# A nanobody against a response regulator, round by round

The target was an alphaproteobacterial response regulator with CheY-like receiver, AAA-type ATPase, and DNA-binding domains.

Target sequence: MLSKVLIVEDEPLLRMLAVDLVEEAGFKALEAGDAEAAIILLETEIDIRILLTDIELPGPMDGLKLAAAVRDRWPPIRIIVVSGKQKPEASDLPKGGVFFSKPYDVWEMTDTLHEMAA

Starting nanobody, numbered sequentially: EVQLVESGGGVVQPGGSLRLSCAASGFTGSSPTMYWYRQAAGIERELIASIYPDGGTYYVDSVKGRFTISRDNSENTMYLQMNSLRAEDTGLYYCASKPPLGGSGPRRPAYWGQGTLVTVSS

In silico complex, binder last:
Amino acid sequence: MLSKVLIVEDEPLLRMLAVDLVEEAGFKALEAGDAEAAIILLETEIDIRILLTDIELPGPMDGLKLAAAVRDRWPPIRIIVVSGKQKPEASDLPKGGVFFSKPYDVWEMTDTLHEMAA
Amino acid sequence: EVQLVESGGGVVQPGGSLRLSCAASGFTGSSPTMYWYRQAAGIERELIASIYPDGGTYYVDSVKGRFTISRDNSENTMYLQMNSLRAEDTGLYYCASKPPLGGSGPRRPAYWGQGTLVTVSS
């Protein structure tokens, strides 16, 4: 059974590219366009191992708030945060979380996915 | 302090084999993800293989089927078995590791050995 990566990205083309990367890395990809949809999947799906979330999400909960909620409610899940705008401070990331600036290197992201799933 | 020390480099003919070792010390906790990189003259270092704490491995296409990465966790030593060596495999071979997961910096290796030279020539 493939480990699952939950991808949270509001831009459909960027979400599709992330799905391709995650699937080529050997994971099952789950998709959400905002934090609310992501939380529904977290509450209904089993075996989500990694959250890959954009910081800039529509609605009242951005990706950093989503990452904090996931740390609190699903602590085994590892968290990757991405952004094209600004780099968060290390204290804004959950412990063990990782940040990538967009556009990110495919090799570095793939390697990080494997580090986290191991 | 993390220290990585490579050994096992040498001169071999095309088609030959070598086994490189990387002795690691100074890590705390569970076994880290470890990497082999190589650097040919005039080229930036390139990743060639990875080994993860669960024993999973990755190889770039140019070495798949010829190189095997492995690790002895009881000795904190990583290995690279190189078979069917070619002239283009000539270069300095480095072992590397990343800092622990976390933080907002790029996910790139921060700990490096000094390198061991592999020369493949007839």
């Amino acid at each position: 059974m493939l480990s699952k990566v939950l991808i949270v990205e509001d831009e459909p083309l960027l979400r599709m590219l992330a799905v391709d990367l995650v699937e080529e890395a050997g994971f099952k990809a789950l998709e959400a366009g905002d934090a609310e949809a992501a939380i529904i999947l977290l509450e209904t799906e089993i075996d989500i191992r990694i959250l890959l979330t954009d910081i800039e999400l529509p609605g009242p909960m951005d990706g950093l708030k989503l990452a904090a909620a996931v740390r609190d409610r699903w602590p085994p899940i590892r968290i990757i945060v991405v952004s094209g705008k600004q780099k968060p401070e290390a204290s804004d990331l959950p412990k063990g979380g990782v940040f990538f600036s967009k556009p990110y290197d495919v090799w570095e992201m793939t390697d990080t996915l494997h580090e986290m799933a191991a | 302090e993390v220290q990585l020390v490579e050994s096992g480099g040498g001169v071999v003919q095309p088609g030959g084999s070598l086994r490189l070792s990387c002795a690691a010390s100074g890590f705390t906790g569970s076994s880290p993800t470890m990497y082999w990189y190589r650097q040919a003259a005039g080229i930036e270092r390139e990743l060639i293989a990875s080994i993860y704490p669960d024993g999973g491995t990755y190889y770039v296409d140019s070495v798949k089927g010829r190189f095997t990465i492995s690790r002895d966790n009881s000795e904190n030593t990583m290995y690279l078995q190189m078979n069917s060596l070619r002239a283009e495999d000539t270069g300095l071979y480095y072992c590397a590791s990343k800092p622990p997961l976390g933080g907002s910096g790029p996910r790139r290796p921060a700990y490096w050995g000094q390198g061991t030279l592999v020369t493949v020539s007839s």

All structures and binding effects described here were computed, and none was measured.

## Round 1: p.Tyr52Leu

Relative to the starting design, the first template, p.Tyr52Leu made the predicted interaction much weaker. In the binder's CDR2, Tyr52 had hydrogen-bonded to target Asp111 and rested against Asp111, His114 and Glu115. The variant could not be placed reliably. Leucine has neither the hydroxyl nor the flat ring, and either loss may have mattered.

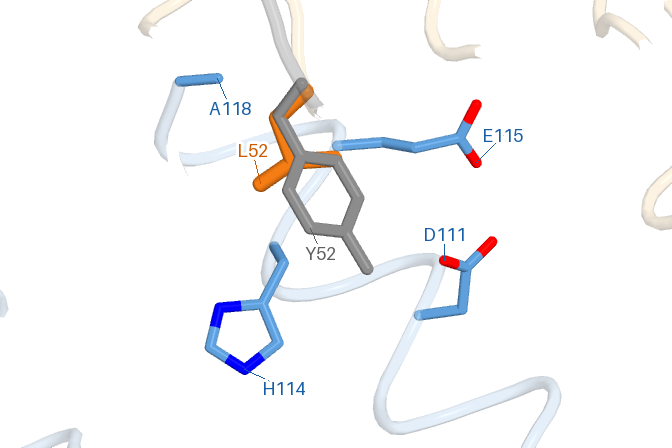
p.Tyr52Leu laid onto the template's pose, with the old side chain gray, the new one orange, and target Asp111, His114, Glu115 and Ala118 blue. Here and below, any dashes link polar atoms that lie close in one sampled model; the discussion ignores those that don't recur across predictions.

## Round 2: p.Gly102Ser

The binder bearing p.Gly102Ser outperformed the template in the predictions and replaced it. This CDR3 residue only grazed target Gly97 and Val98 before and after, so serine probably acted through loop shape. Binder Thr33 gained a hydrogen bond to target Glu115, binder Arg107 gained one to the target's Phe99 backbone, and binder Leu101 reached target Thr112. Losses included a backbone bond between binder Gly103 and target Gly97.

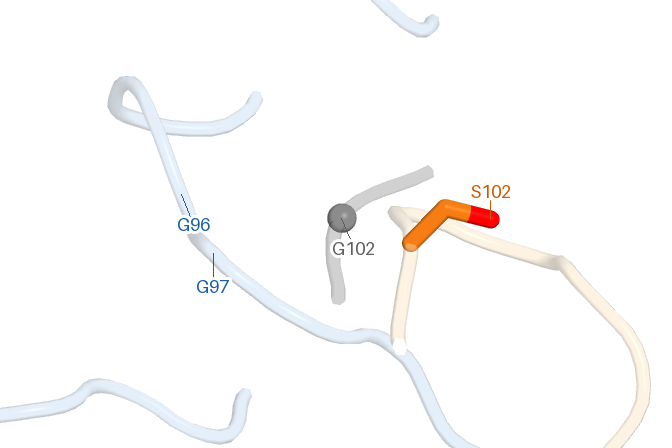
p.Gly102Ser beside target Gly96 and Gly97.

## Round 3: p.Ser104Phe

With p.Ser104Phe, binding was expected to be far looser than the template's. In CDR3, serine had only brushed target Lys87 and Phe99, whereas phenylalanine pressed against both, plus Ala90 and Leu93. However, the binder shifted: its Tyr35 lost packing with target Trp107 and Asp111, and its Tyr52 with target Glu115. Those losses may have outweighed the new contacts.

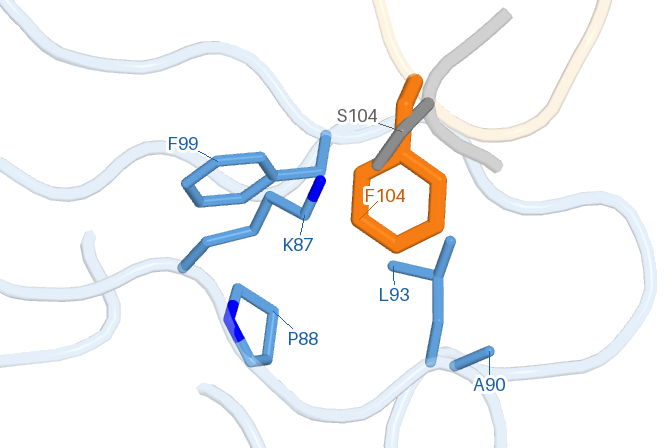
p.Ser104Phe with target Lys87, Pro88, Ala90, Leu93 and Phe99.

## Round 4: p.Leu101Asn

Compared with the template, p.Leu101Asn greatly weakened the modelled interaction. Leu101 in CDR3 had lain against Thr112, Glu115 and Met116 on a target helix, and the variant had no dependable pose. Asparagine is similar in size but polar, which suggested that this site needed a nonpolar side chain.

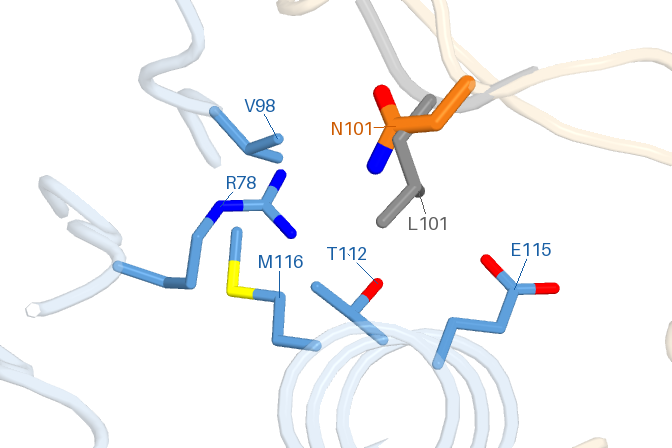
p.Leu101Asn among target Arg78, Val98, Thr112, Glu115 and Met116.

## Round 5: p.Thr33Lys + p.Ser104Tyr

The binder carrying p.Thr33Lys + p.Ser104Tyr was predicted to fall far short of the template. Thr33 in CDR1 had hydrogen-bonded to target Glu115, while binder Ser104 had skimmed target Lys87 and Phe99. No trustworthy pose emerged. Lysine might seem a natural partner for glutamate, but both replacements added bulk, and their effects could not be separated.

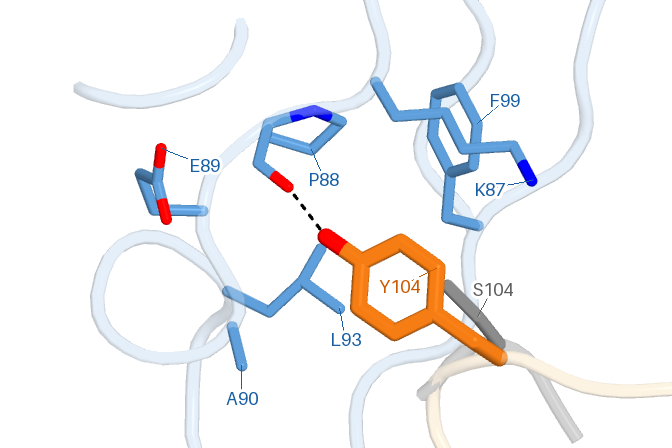
p.Ser104Tyr near target Lys87, Ala90, Leu93 and Phe99.

## Round 6: p.Thr33Tyr + p.Arg108Ser

For p.Thr33Tyr + p.Arg108Ser, computed binding was much looser than the template's. Arg108 in CDR3 had formed salt bridges with target Asp105 and Glu108 and leaned on Trp107. Serine lacks that charge and reach, while tyrosine replaced the binder's small Thr33 partner for target Glu115. The variant's placement was uncertain, and either mutation could have been responsible.

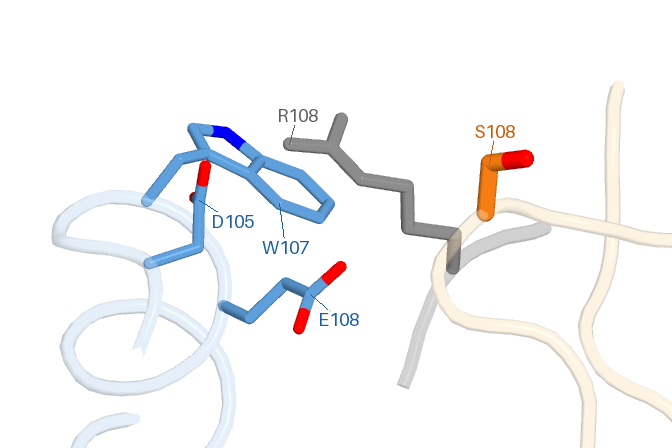
p.Arg108Ser laid onto the template's pose, with target Asp105, Trp107 and Glu108.

## Round 7: p.Gly29Phe + p.Ser104Phe

Together, p.Gly29Phe + p.Ser104Phe strengthened the predicted interaction, and both entered the template. Where serine had made only glancing contact, binder Phe104 settled against target Lys87, Pro88, Ala90, Leu93 and Phe99, a largely nonpolar patch. The backbone of binder Leu101 also gained a hydrogen bond to target Glu115.

Phe104 alone had fared badly on the same template in round 3, so Phe29 made the difference in this pairing. Yet that CDR1 position had no stable target contact before or after, and the contacts did not explain its effect.

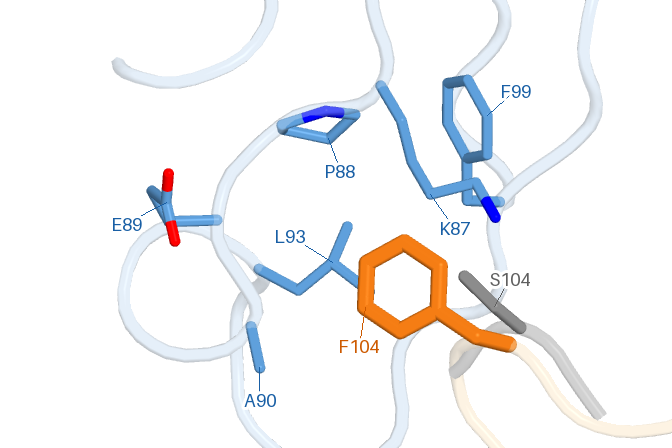
p.Ser104Phe with target Lys87, Pro88, Glu89, Ala90, Leu93 and Phe99.

## Round 8: p.Leu101Gly

The binder with p.Leu101Gly greatly underperformed the new template in the predictions. Glycine removed the side chain that had covered target Thr112, Glu115 and Met116, and no reliable pose remained. Lost nonpolar packing was again a plausible cause, perhaps compounded by a floppier loop.

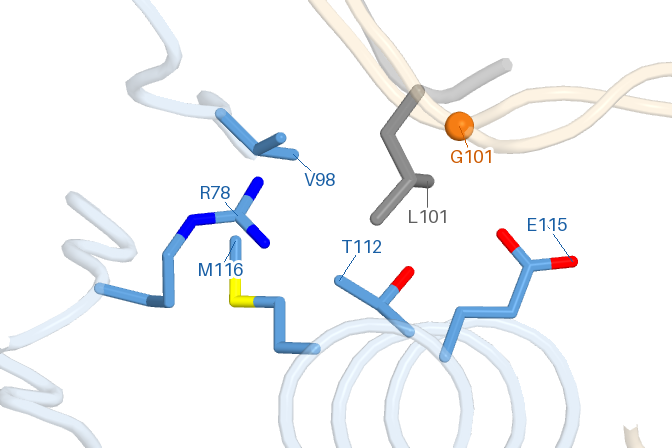
p.Leu101Gly facing target Val98, Thr112, Glu115 and Met116.

## Round 9: p.Phe104Leu

The p.Phe104Leu variant was expected to bind far more loosely than the template. Leucine kept most of the ring's partners but lost target Pro88. Despite new contacts in CDR2, hydrogen bonds from binder Leu101 and Arg107 to target Glu115 and Phe99, respectively, disappeared. The smaller side chain may have seated CDR3 less well.

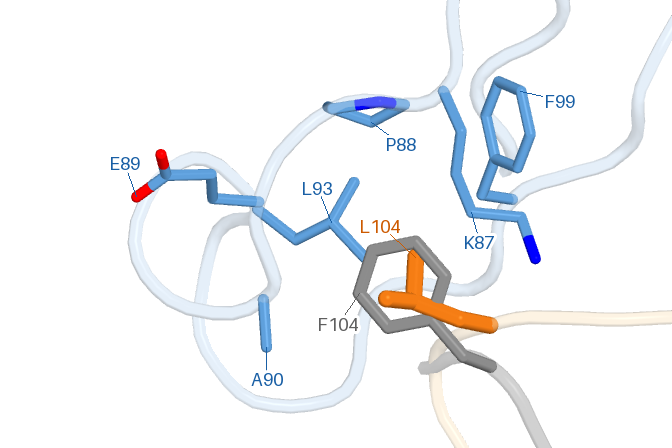
p.Phe104Leu beside target Lys87, Pro88, Ala90, Leu93 and Phe99.

## Round 10: p.Phe104Trp

Relative to the template, p.Phe104Trp made the computed interaction weaker. Tryptophan retained all of phenylalanine's partners and added target Glu89, so the contacts offered no clear cause. The penalty was milder than leucine's, hinting that this template preferred an aromatic ring of moderate size.

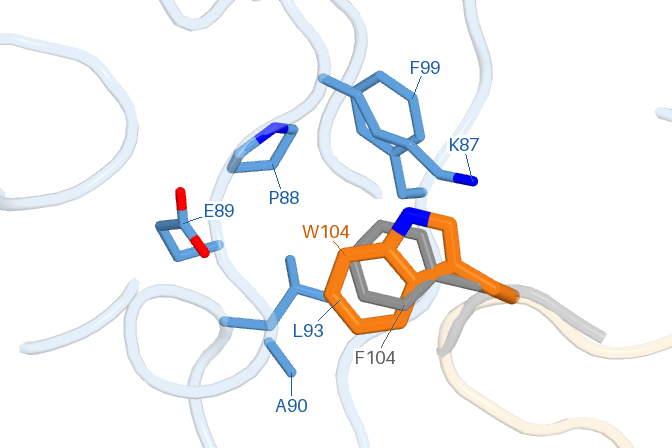
p.Phe104Trp with target Lys87, Pro88, Glu89, Ala90, Leu93 and Phe99.

## Round 11: p.Arg107Val

The binder bearing p.Arg107Val trailed the template by a wide predicted margin. Like arginine, valine at this CDR3 position touched target Phe100 and Glu108, but its side chain could not hydrogen-bond to the target's Phe99 backbone. Binder Leu101 also lost its bond to target Glu115. Packing alone apparently could not replace a long, charged hydrogen-bond donor.

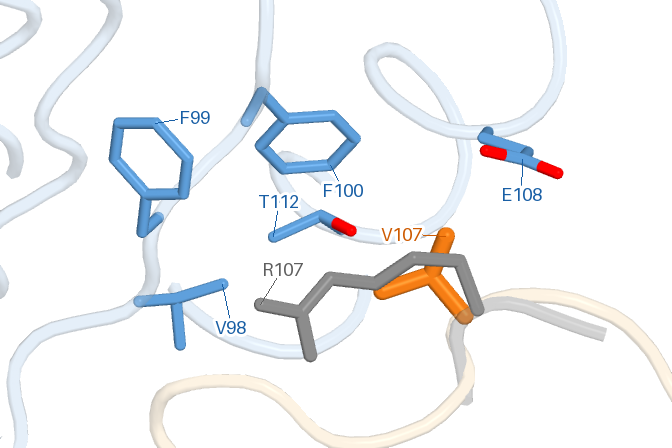
p.Arg107Val near target Val98, Phe99, Phe100, Glu108 and Thr112.

## Round 12: p.Ala110Ile

With p.Ala110Ile, binding was predicted to be tighter, and the variant became the template. Neither residue at this CDR3 position made a lasting target contact, leaving the gain unexplained. The branched isoleucine may have steadied the base of the loop.

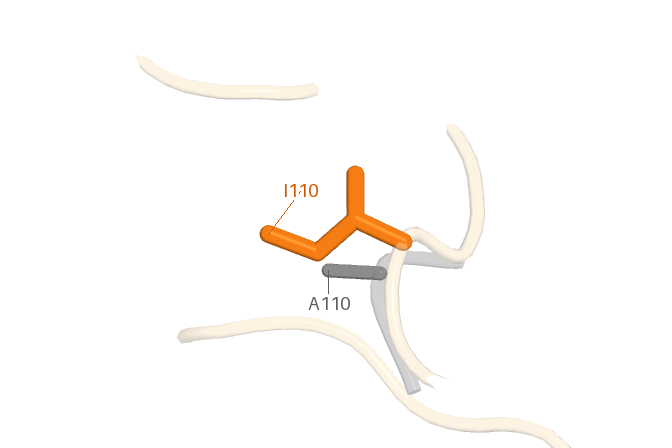
p.Ala110Ile, with no target residue close enough to be drawn.

## Round 13: p.Arg107Tyr

Against the template, p.Arg107Tyr made the modelled interaction much weaker. Tyrosine held no steady contact, giving up arginine's bond to the target's Phe99 backbone and its packing with Phe100 and Glu108. Binder Lys98 switched its salt bridging from target Glu115 to Glu108 and Asp111, and binder Arg108 lost target Asp105. As in round 11, an uncharged substitute seemed unable to do arginine's job.

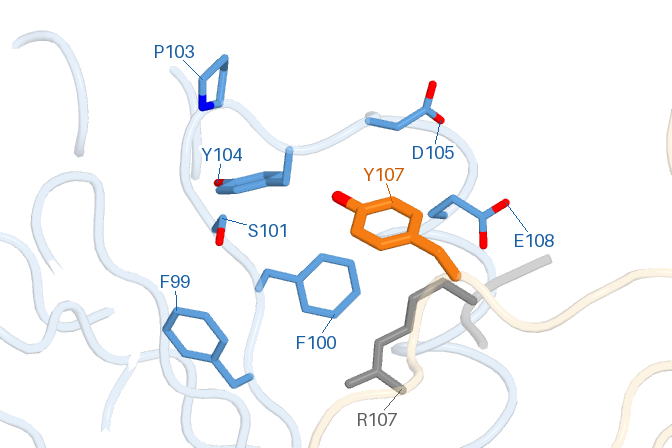
p.Arg107Tyr near target Phe99, Phe100, Asp105 and Glu108.

## Round 14: p.Leu101Arg + p.Ser102Asp

The binder carrying p.Leu101Arg + p.Ser102Asp performed far below the template in the predictions. Binder Arg101 formed salt bridges with target Glu108, Asp111 and Glu115 but lacked leucine's contact with Met116, and binder Asp102 had no steady partner. The binder's Thr33 lost its bond to target Glu115, and its framework Leu47 left target Trp107. The new charge pairs apparently did not repay these losses, although neither mutation could be blamed alone.

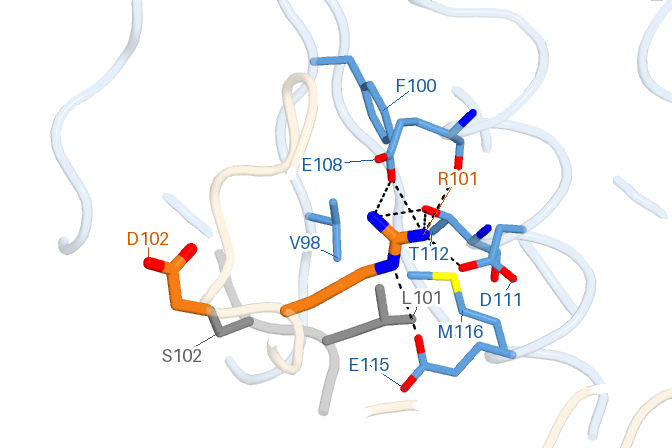
p.Leu101Arg + p.Ser102Asp with target Val98, Glu108, Asp111, Thr112, Glu115 and Met116.

## Round 15: p.Leu101Lys

For p.Leu101Lys, expected binding was far looser than the template's. Lysine merely grazed target Thr112 and Glu115 and missed Met116, all of which leucine had covered. Binder Thr33 and Lys98 both lost their polar links to target Glu115. Despite the acidic surroundings, this position again appeared to need nonpolar packing.

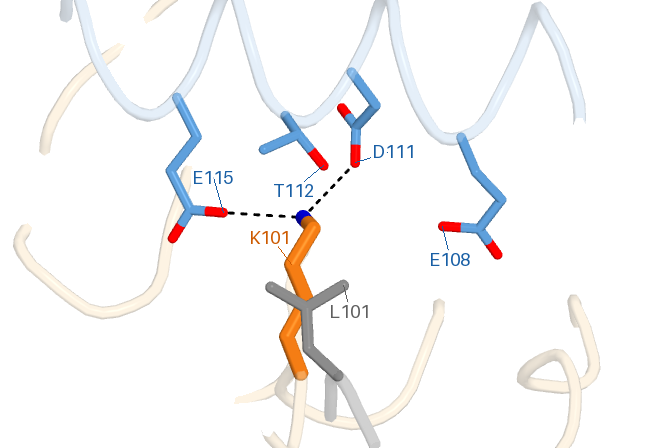
p.Leu101Lys, with the old binder laid onto the new pose, near target Glu108, Asp111, Thr112 and Glu115.

## Round 16: p.Asp54Tyr

The p.Asp54Tyr mutation left the predicted interaction about as strong as the template's and was not kept. Both side chains at this CDR2 position rested on target Ala118, and binder Pro53 gained contact with target Glu115. The site seemed to tolerate this change in size and charge.

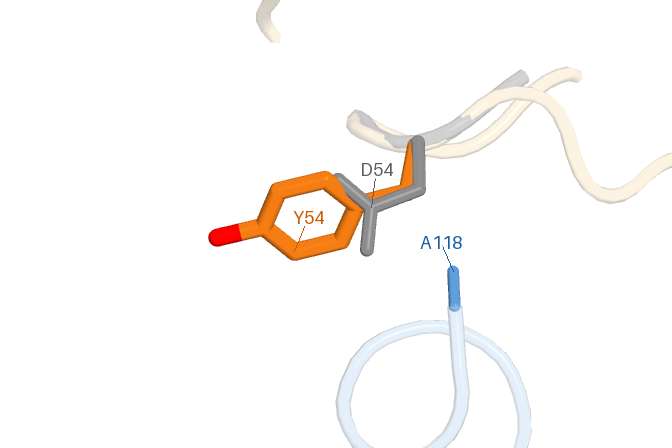
p.Asp54Tyr beside target Ala118.

## Round 17: p.Gly103Thr

The binder bearing p.Gly103Thr was predicted to outperform the template and took its place. In CDR3, threonine kept glycine's backbone-to-backbone hydrogen bond with target Phe99 and added a bond to the Gly97 backbone, plausibly fastening the loop along the target's strand. Elsewhere, binder Pro109 gained contact with target Trp107 as binder Tyr35 lost it, and CDR2 lost some packing with target Asp111 and Ala118.

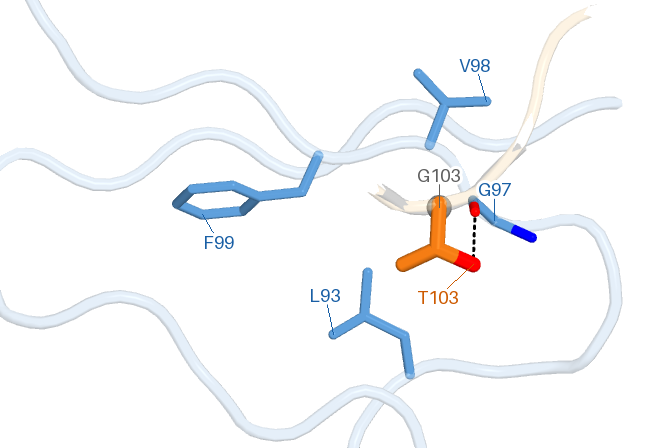
p.Gly103Thr with target Leu93, Gly97, Val98 and Phe99.

## The best design

The round 17 design was best overall, with predicted binding far stronger than the start's. It carried p.Gly29Phe + p.Gly102Ser + p.Gly103Thr + p.Ser104Phe + p.Ala110Ile.

Final sequence: EVQLVESGGGVVQPGGSLRLSCAASGFTFSSPTMYWYRQAAGIERELIASIYPDGGTYYVDSVKGRFTISRDNSENTMYLQMNSLRAEDTGLYYCASKPPLSTFGPRRPIYWGQGTLVTVSS

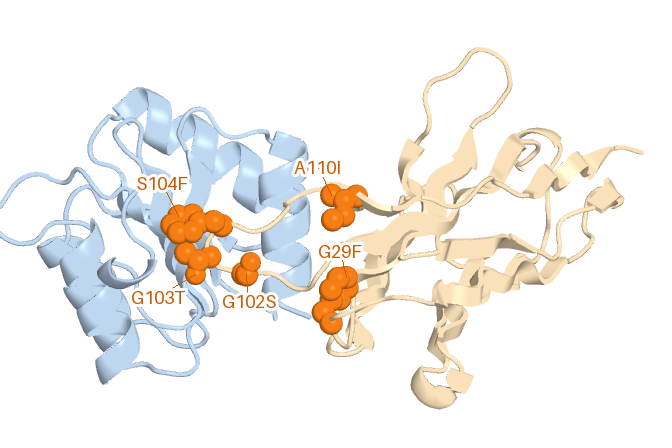
The final complex, with the target pale blue, the binder pale orange, and side chains that differ from the start as orange spheres.

## What this target wants from a binder

Along the target's acidic helix, the predictions favored nonpolar packing surrounded by polar partners. Binder Leu101 covered target Thr112, Glu115 and Met116. Around it, binder Tyr35 and Tyr52 hydrogen-bonded to target Asp111, binder Thr33 and Lys98 engaged target Glu115, and binder Arg108 paired with target Asp105 and Glu108. Binder Leu47, Arg108 and Pro109 lay against target Trp107.

Along the target's strand, they favored hydrogen bonds to the backbone, supplied by the binder's small Thr103 and long Arg107. Binder Phe104 suited the patch around target Ala90 and Phe99, but helped only alongside binder Phe29. The binder's Ser102 and Ile110 were also favored despite little or no target contact.

The predictions argued against glycine, polar or charged residues at binder position 101, leucine at 52, valine or tyrosine at 107, and leucine or tryptophan at 104. Bulky residues at binder position 33 remained suspect, having appeared only in double mutations. Extra contacts at one residue did not ensure better predicted binding, especially when established ones were lost elsewhere.